# Side-chain changes in a minibinder against a bacterial RES domain-containing protein

The surface that this binder covered on its target, a bacterial RES domain-containing protein, had a mixed character. A largely hydrophobic loop made up one part, while a strand bearing basic side chains and several short helical stretches supplied much of the rest. The binder was a helical miniprotein of 93 residues.

Target sequence: MVVYRLSKEIYANDLSGKGAEIAGGRWNSKGNATLYTGQSIALCVTEIAVHIPLGIIPKDYRLVHIEIPDIEFFEPKRFPKDWNTFPHLDATQKMGDKFLKENKFLAMKVPSAAVQGEFNYIINPRNGNFKDVKIKKIEKFTFDDRLFIR

Starting binder sequence: QGRNLTRLQASREALADMRWILREMEAAPDGRMSEAAAAIARVALMDLQHAYPTDGRVLRQLVKLYSKVDYENTPAGTAEFIRYLEYLYGEEQ

A model of the two together, with the target as the first chain:
């Protein structure tokens, strides 16, 4: 199956999950390498839009098409109360850290905090099946500026 | 979108983060921010934008200086942004 990332050109080839390792994310604490992907291009656009400072228009972005193996993923059935708030909760980081440490699945399918009904695939770079995670395509991506002028 | 920080907290934390980023850039072979450093810089500006809602002058200067950091991706541009953050942090103490 194909999943997506939007990132600046200089980072487009980096699938290491080092950004999330350093900064932490909703589904990982600092120190845990994690690759965040979106199920759709529109989801990725929306997630960028909510994380770009006001008055800054994204430039030099690339759309990265990532092929992942068609295998069983971890799909949590229950989520902490208020899991989708900003800032994020420690509880979702603990869930993601457990997924990463147990290392039973290549990816965890989680709901997006930005777009109800859409999903992110949180990929463990240290999983044995990560060898089959491949960049299919990198293409220049142009945002509609109206999304960022508010 | 930014955290609910006071001006003092936002300026102090942004200054610390940007100083760390500058050191990382100076150590990097190409003098550029990593993706992780860039994400931290974005959060720093968003926290400042939340803390300084209505003045206009501070926010305009922050956006101007940050735009240089983001687009030029150089130690010199980052150092200029840091000098402005030092001014803000001094004013908030």
């Amino acid at each position: 199956m194909v999943v997506y990332r939007l990132s600046k050109e200089i980072y487009a080839n980096d699938l290491s999950g080092k950004g999330a390792e350093i900064a932490g994310g909703r589904w990982n604490s600092k120190g845990n390498a994690t690759l965040y992907t979106g199920q759709s291009i529109a989801l990725c656009v929306t997630e960028i839009a909510v994380h770009i400072p006001l008055g800054i228009i994204p430039k030099d972005y690339r759309l990265v098409h990532i092929e992942i193996p068609d295998i069983e993923f971890f799909e949590p059935k229950r989520f902490p109360k208020d899991w989708n708030t900003f800032p994020h909760l420690d509880a979702t980081q603990k869930m993601g850290d457990k997924f990463l440490k147990e290392n039973k699945f290549l990816a965890m399918k989680v709901p997006s905090a930005a777009v109800q009904g859409e999903f992110n695939y949180i990929i463990n770079p240290r999983n044995g099946n990560f060898k089959d995670v491949k960049i299919k395509k990198i293409e220049k991506f142009t945002f509609d500026d109206r999304l960022f002028i508010r | 979108q930014g955290r609910n920080l006071t001006r003092l907290q936002a300026s102090r934390e942004a200054l610390a983060d940007m100083r760390w980023i500058l050191r990382e850039m100076e150590a990097a072979p190409d003098g550029r921010m990593s993706e992780a450093a860039a994400a931290i810089a974005r959060v720093a500006l968003m926290d400042l934008q939340h803390a300084y809602p209505t003045d206009g002058r501070v926010l305009r200067q922050l956006v101007k200086l940050y735009s240089k950091v983001d687009y030029e991706n150089t130690p010199a541009g980052t150092a200029e942004f840091i000098r402005y953050l030092e001014y803000l942090y001094g004013e908030e103490q």

Every binding outcome here came from a predicted interface, so structures and outcomes alike were computed rather than measured.

In the starting model, binder helix 2 ran from a salt bridge between its Glu35 and target Arg5 to a group of contacts around target Pro53. Helix 3 reached target Lys8, Ile56 and Lys59. Each variant carried one change to the incumbent, the best design up to that point.

## p.Ala39Ile

Carrying p.Ala39Ile, the binder was predicted to interact with the target more weakly than the starting design did. Ala39, in binder helix 2, had made no steady target contact, and the isoleucine variant could not be placed with confidence. A bulky, β-branched residue may have suited this helical site poorly, and alanine was retained.

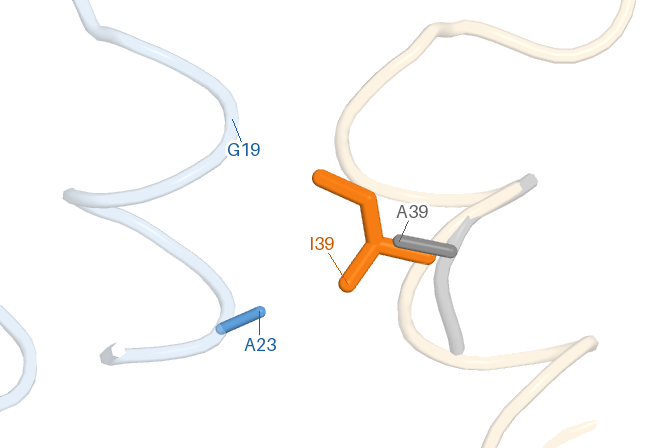
The p.Ala39Ile variant laid onto the earlier pose near target Gly19 and Ala23, with the old side chain gray, the new one orange and target residues blue. Only one of the repeated predictions is pictured each time, with dashes for its possible hydrogen bonds; some don't hold up in repeat predictions, and the text doesn't count them.

## p.Met33Arg

Predicted affinity with p.Met33Arg declined from that of the incumbent. Binder Met33 lay in the loop before helix 2 and hydrogen-bonded through its backbone to target Tyr11. Arginine could in principle make the same bond, yet no reliable pose emerged, so that contact alone did not explain the result. Methionine stayed.

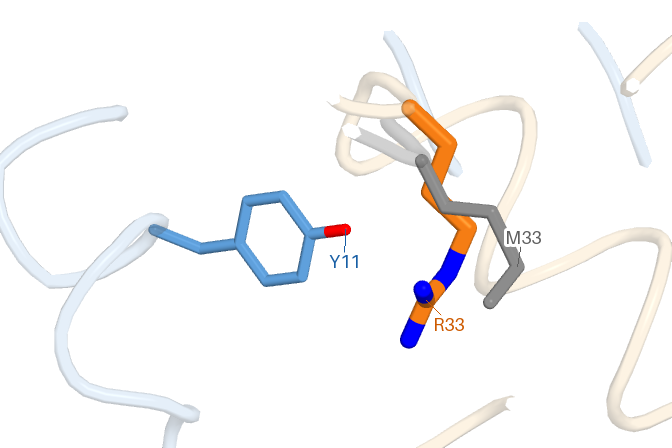
The p.Met33Arg change beside target Tyr11.

## p.Tyr71Asn

Applied to this binder, p.Tyr71Asn yielded a looser predicted complex and was dropped. Tyr71, in binder helix 3, had rested against target Lys59, whereas the asparagine variant had no dependable placement. An aromatic ring offers a broad face to the aliphatic part of a lysine, which a small amide probably could not replace.

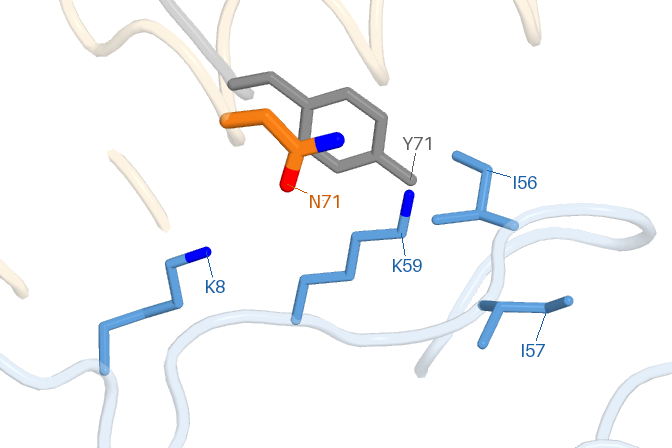
The p.Tyr71Asn change with target Lys8, Ile56, Ile57 and Lys59.

## p.Arg42Thr

For p.Arg42Thr, the computed verdict was a loss. Arg42, in binder helix 2, had leaned on target Pro53, and with threonine the binding mode became uncertain. Threonine branches at its β-carbon and is a poor helix former, either of which may have mattered. The starting design remained the incumbent.

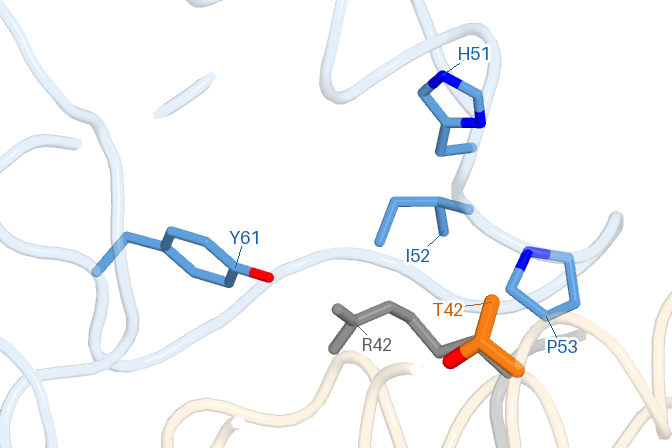
The p.Arg42Thr variant laid onto the earlier pose, with target His51, Ile52, Pro53 and Tyr61.

## p.Met33Tyr

The p.Met33Tyr change was expected to weaken the complex and was not kept. No trustworthy pose showed whether the binder loop still made its backbone bond to target Tyr11. Since both a charged and an aromatic replacement fared worse, the flexible, nonpolar methionine may have helped to position this loop.

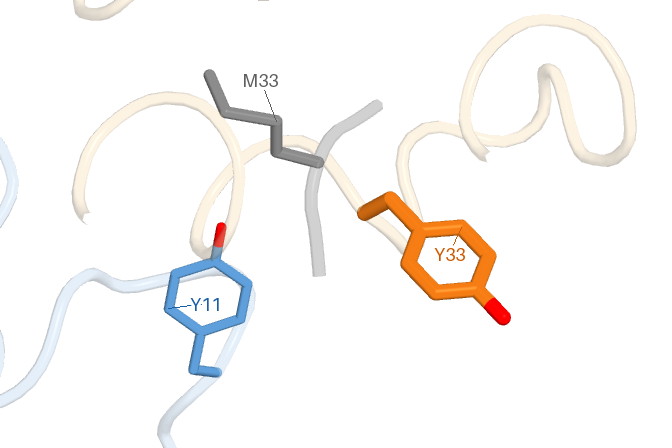
The p.Met33Tyr variant laid onto the earlier pose beside target Tyr11.

## p.Arg42Asn

With p.Arg42Asn, the binder formed a stronger predicted interaction than the incumbent, and the change was carried forward. Asparagine lay against target Pro53 as arginine had, and binder Val63 in helix 3 gained a contact with target Gly55. A shorter side chain without threonine's β-branch may have let both helices settle against the target loop.

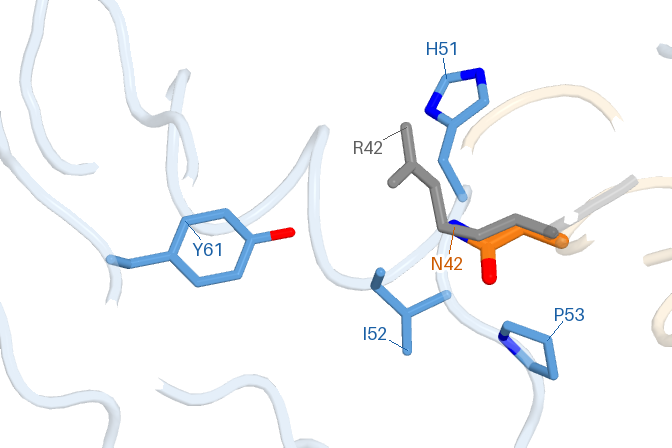
The p.Arg42Asn change with target His51, Ile52, Pro53 and Tyr61.

## p.Gln1Leu

Modelled affinity with p.Gln1Leu fell far below that of the incumbent. The binder's N-terminal Gln1, which had touched target Val50 at the start, lay against target Phe86 in the incumbent. Leucine would seem a reasonable partner for a phenyl ring, but the variant could not be positioned reliably. The contacts did not explain so large a loss, and glutamine stayed.

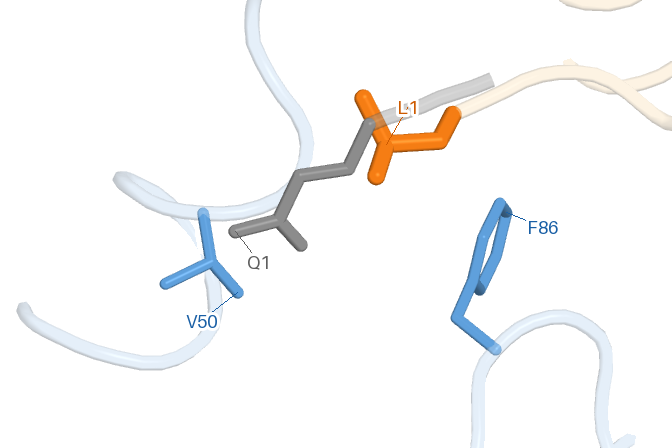
The p.Gln1Leu change near target Val50 and Phe86.

## p.Gln49Ile

Introducing p.Gln49Ile gave a much looser binder in the prediction. Gln49, in binder helix 2, had packed against target Pro53 and Leu54 and also hydrogen-bonded to the Leu54 backbone. Isoleucine has no side-chain group able to make that bond, and the variant had no convincing pose. The glutamine, which was retained, probably helped fix the helix against the loop.

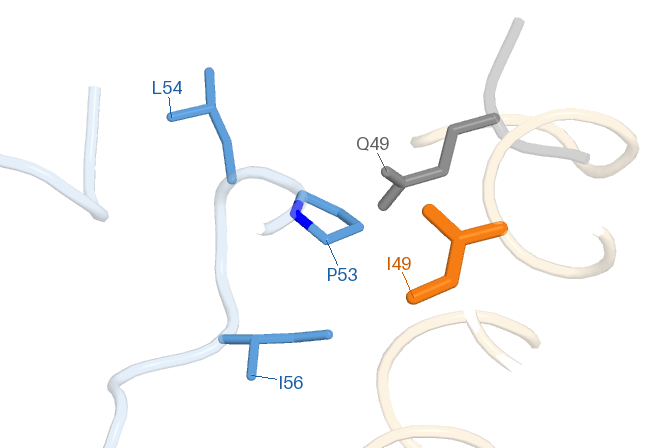
The p.Gln49Ile change with target Pro53, Leu54 and Ile56.

## p.Asn42Met

The computed verdict on p.Asn42Met was a large loss, so asparagine remained. Its contact from binder helix 2 to target Pro53 gave way to an uncertain complex. Taken with arginine and threonine, the result suggested that this site preferred a short polar residue without a β-branch, despite facing a nonpolar proline.

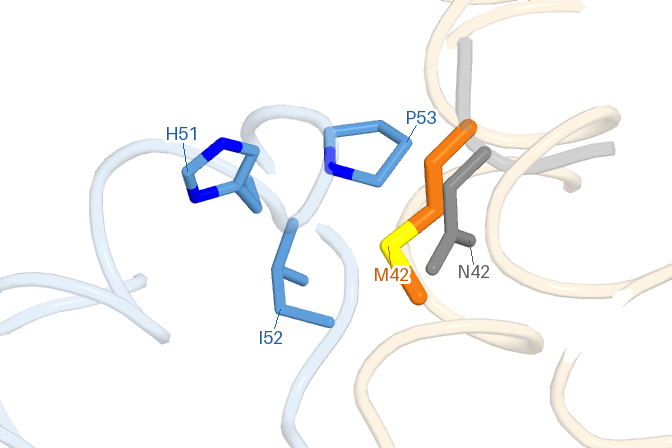
The p.Asn42Met variant laid onto the earlier pose, with target His51, Ile52 and Pro53.

## p.Val43Arg

The p.Val43Arg change was expected to strengthen the complex, and this variant became the incumbent. Neither residue made a steady target contact from this site in binder helix 2, although binder Asp70 regained a backbone hydrogen bond to target Lys8. Arginine favors a helix more than valine does, so the benefit may have been indirect, but the local contacts did not account for it.

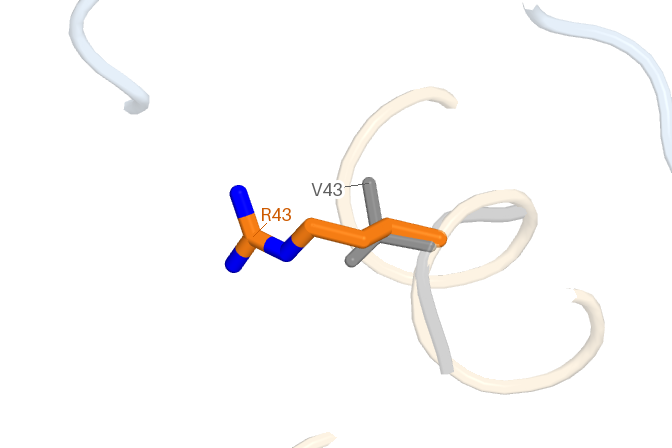
The p.Val43Arg change, with no target residue close enough to be drawn.

## p.Ala36Ile

Carrying p.Ala36Ile, the binder formed a far weaker predicted interaction than the incumbent, and the change was discarded. Ala36, early in binder helix 2, had sat against Gly19 and Ile22 of a target helix. Isoleucine kept both contacts and added target Ala23, while binder Glu35 gained a backbone bond to target Tyr11.

Farther away, however, binder Gln49 lost its packing against target Leu54, and binder Asp70 lost its backbone bond to target Lys8. The extra bulk may have acted as a wedge, touching more of the target locally while displacing the rest of the interface.

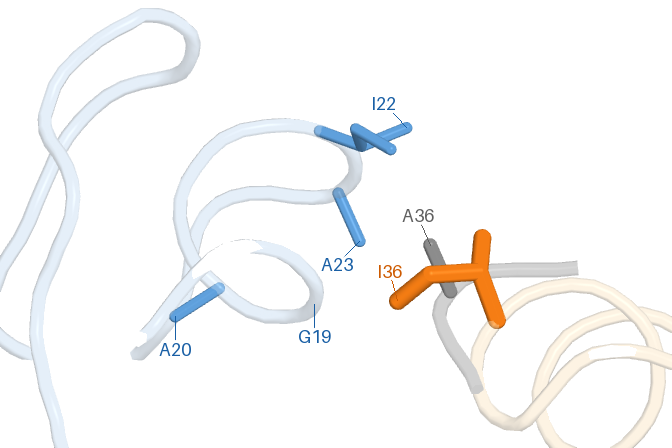
The p.Ala36Ile change with target Gly19, Ala20, Ile22 and Ala23.

## p.Tyr66Val

Predicted affinity declined steeply with p.Tyr66Val, and the incumbent stood. Valine still reached target Ile56 from binder helix 3, as tyrosine had, and binder Glu35 gained a backbone bond to target Tyr11. However, packing was lost between binder Arg32 and target Ile10, and between binder Gln49 and target Leu54. The large ring may have supported an orientation that a small branched residue could not maintain.

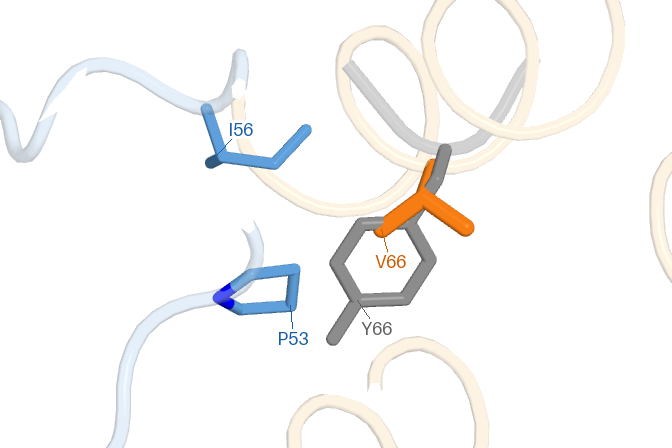
The p.Tyr66Val change with target Pro53 and Ile56.

## p.Ser67Arg

Applied to the incumbent, p.Ser67Arg yielded a tighter predicted binder and was adopted. Ser67, in binder helix 3, had only grazed target Ile56, whereas arginine hydrogen-bonded to the backbone of target Gly55. Binder Arg3 also came to rest on target Phe86. An exposed loop carbonyl is a good partner for a guanidinium group, and arginine's reach probably made the bond possible.

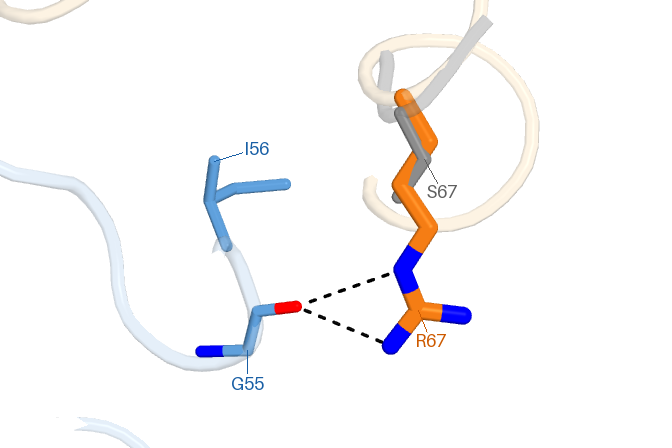
The p.Ser67Arg change with target Gly55 and Ile56.

## p.Tyr71Met

The prediction for p.Tyr71Met came out as a loss, and tyrosine was kept. In the incumbent, Tyr71 of binder helix 3 lay along target Lys59 and hydrogen-bonded to the backbone of target Ile57. Methionine lacked that bond and only brushed Lys59, and binder Asp70 lost its backbone bond to target Lys8.

Binder Glu35 gained a backbone bond to target Tyr11 and no longer sat near the like charge of target Asp14, but this was apparently too little compensation. As with asparagine, the result pointed to a role for tyrosine's ring, and perhaps its hydroxyl.

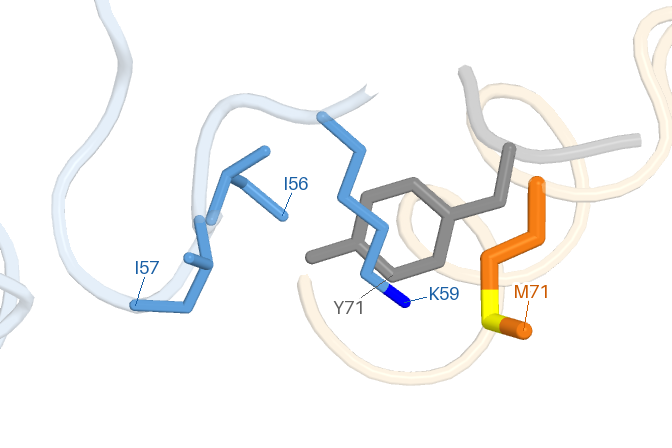
The p.Tyr71Met change with target Ile56, Ile57 and Lys59.

## p.Ala36Gly

The p.Ala36Gly change was expected to strengthen the complex greatly, and it was carried forward. Where alanine had pressed on target Gly19 and Ile22, glycine only skimmed those residues and Ala23. Two turns along binder helix 2, Arg43 now packed against target Ala23.

Glycine usually costs helix stability, yet the predicted order here ran from glycine through alanine to isoleucine, with the smallest best. Removing the methyl group probably allowed the binder and target helices to approach more closely.

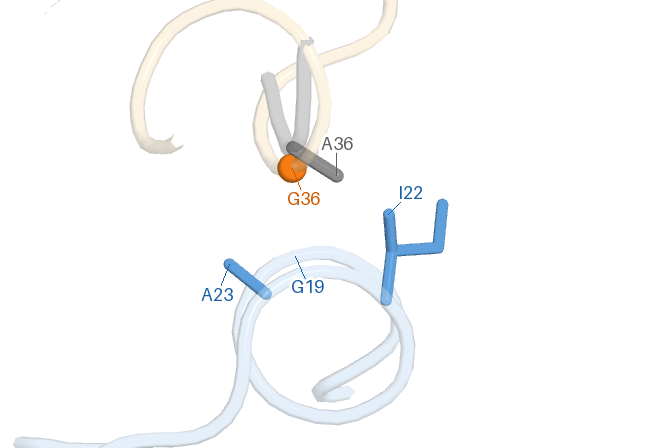
The p.Ala36Gly change with target Gly19, Ile22 and Ala23.

## p.Asn73Phe

With p.Asn73Phe, the modelled interaction was weaker than the incumbent's, and the change was set aside. Asn73, in the loop after binder helix 3, had made only glancing contact with target Ile10 and Tyr11. Phenylalanine packed against target Lys8 and Ile10, binder Ala38 met target Tyr11, and binder Asn42 bonded to the backbone of target His51. These added contacts left the loss unexplained.

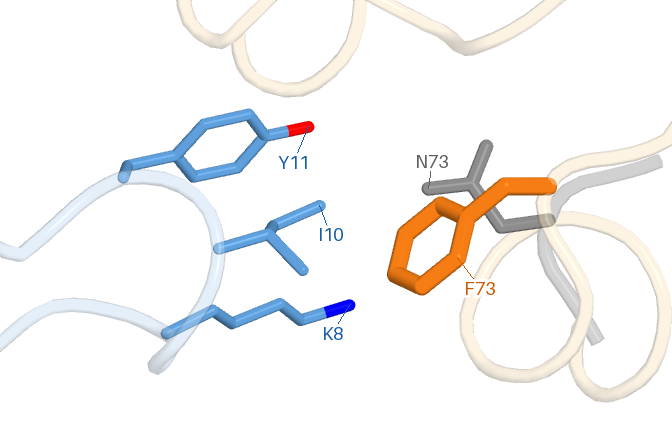
The p.Asn73Phe change with target Lys8, Ile10 and Tyr11.

## The design carrying p.Ala36Gly, p.Arg42Asn, p.Val43Arg and p.Ser67Arg

The best design overall combined these four changes. Its predicted binding was far better than that of the start, and its interface was modelled with confidence. Binder Arg43, which had no steady partner when introduced, now hydrogen-bonded to the backbones of target Ala23 and Gly24. Nearby, binder Trp20 and Ile40 lay against target Ile22 and Ala23, respectively.

Final binder sequence: QGRNLTRLQASREALADMRWILREMEAAPDGRMSEGAAAIANRALMDLQHAYPTDGRVLRQLVKLYRKVDYENTPAGTAEFIRYLEYLYGEEQ

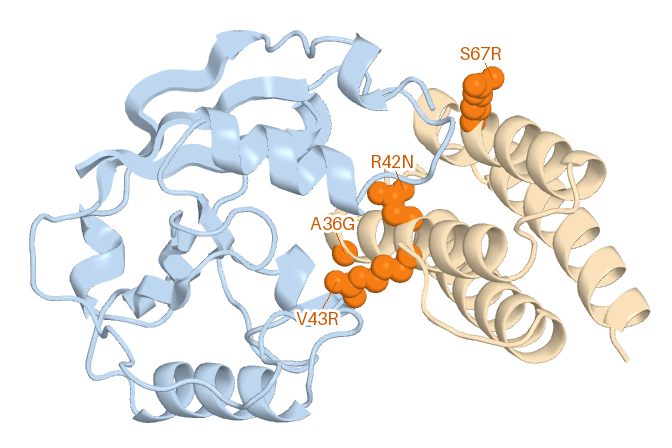
The whole final complex, with the target pale blue, the binder pale orange and the side chains that differ from the start as orange spheres.

## What the predictions favored against this target

Much of the interface rested on the target stretch from His51 to Lys59, where the predictions favored nonpolar packing combined with hydrogen bonds to the backbone. On the binder, that meant a short amide at position 42, glutamine at 49, a large ring at 66, a long hydrogen-bond donor at 67 and tyrosine at 71. Binder Leu45, Met46 and Val63 completed the packing, and binder Glu35 and Asp70 formed salt bridges with target Arg5 and Lys8, although none of these was varied.

Against the target helix from Gly19 to Ala23, the predictions favored glycine at binder position 36, together with an arginine at 43 able to reach the target backbone. They also preferred the binder's original Gln1, Met33, Ala39 and Asn73 to the replacements tried.

The changes to avoid were added bulk at binder positions 36 and 39, loss of the tyrosines at 66 and 71, and hydrophobic replacements for the amides at 1, 42, 49 and 73. Extra contacts at the changed residue did not by themselves signal better predicted binding.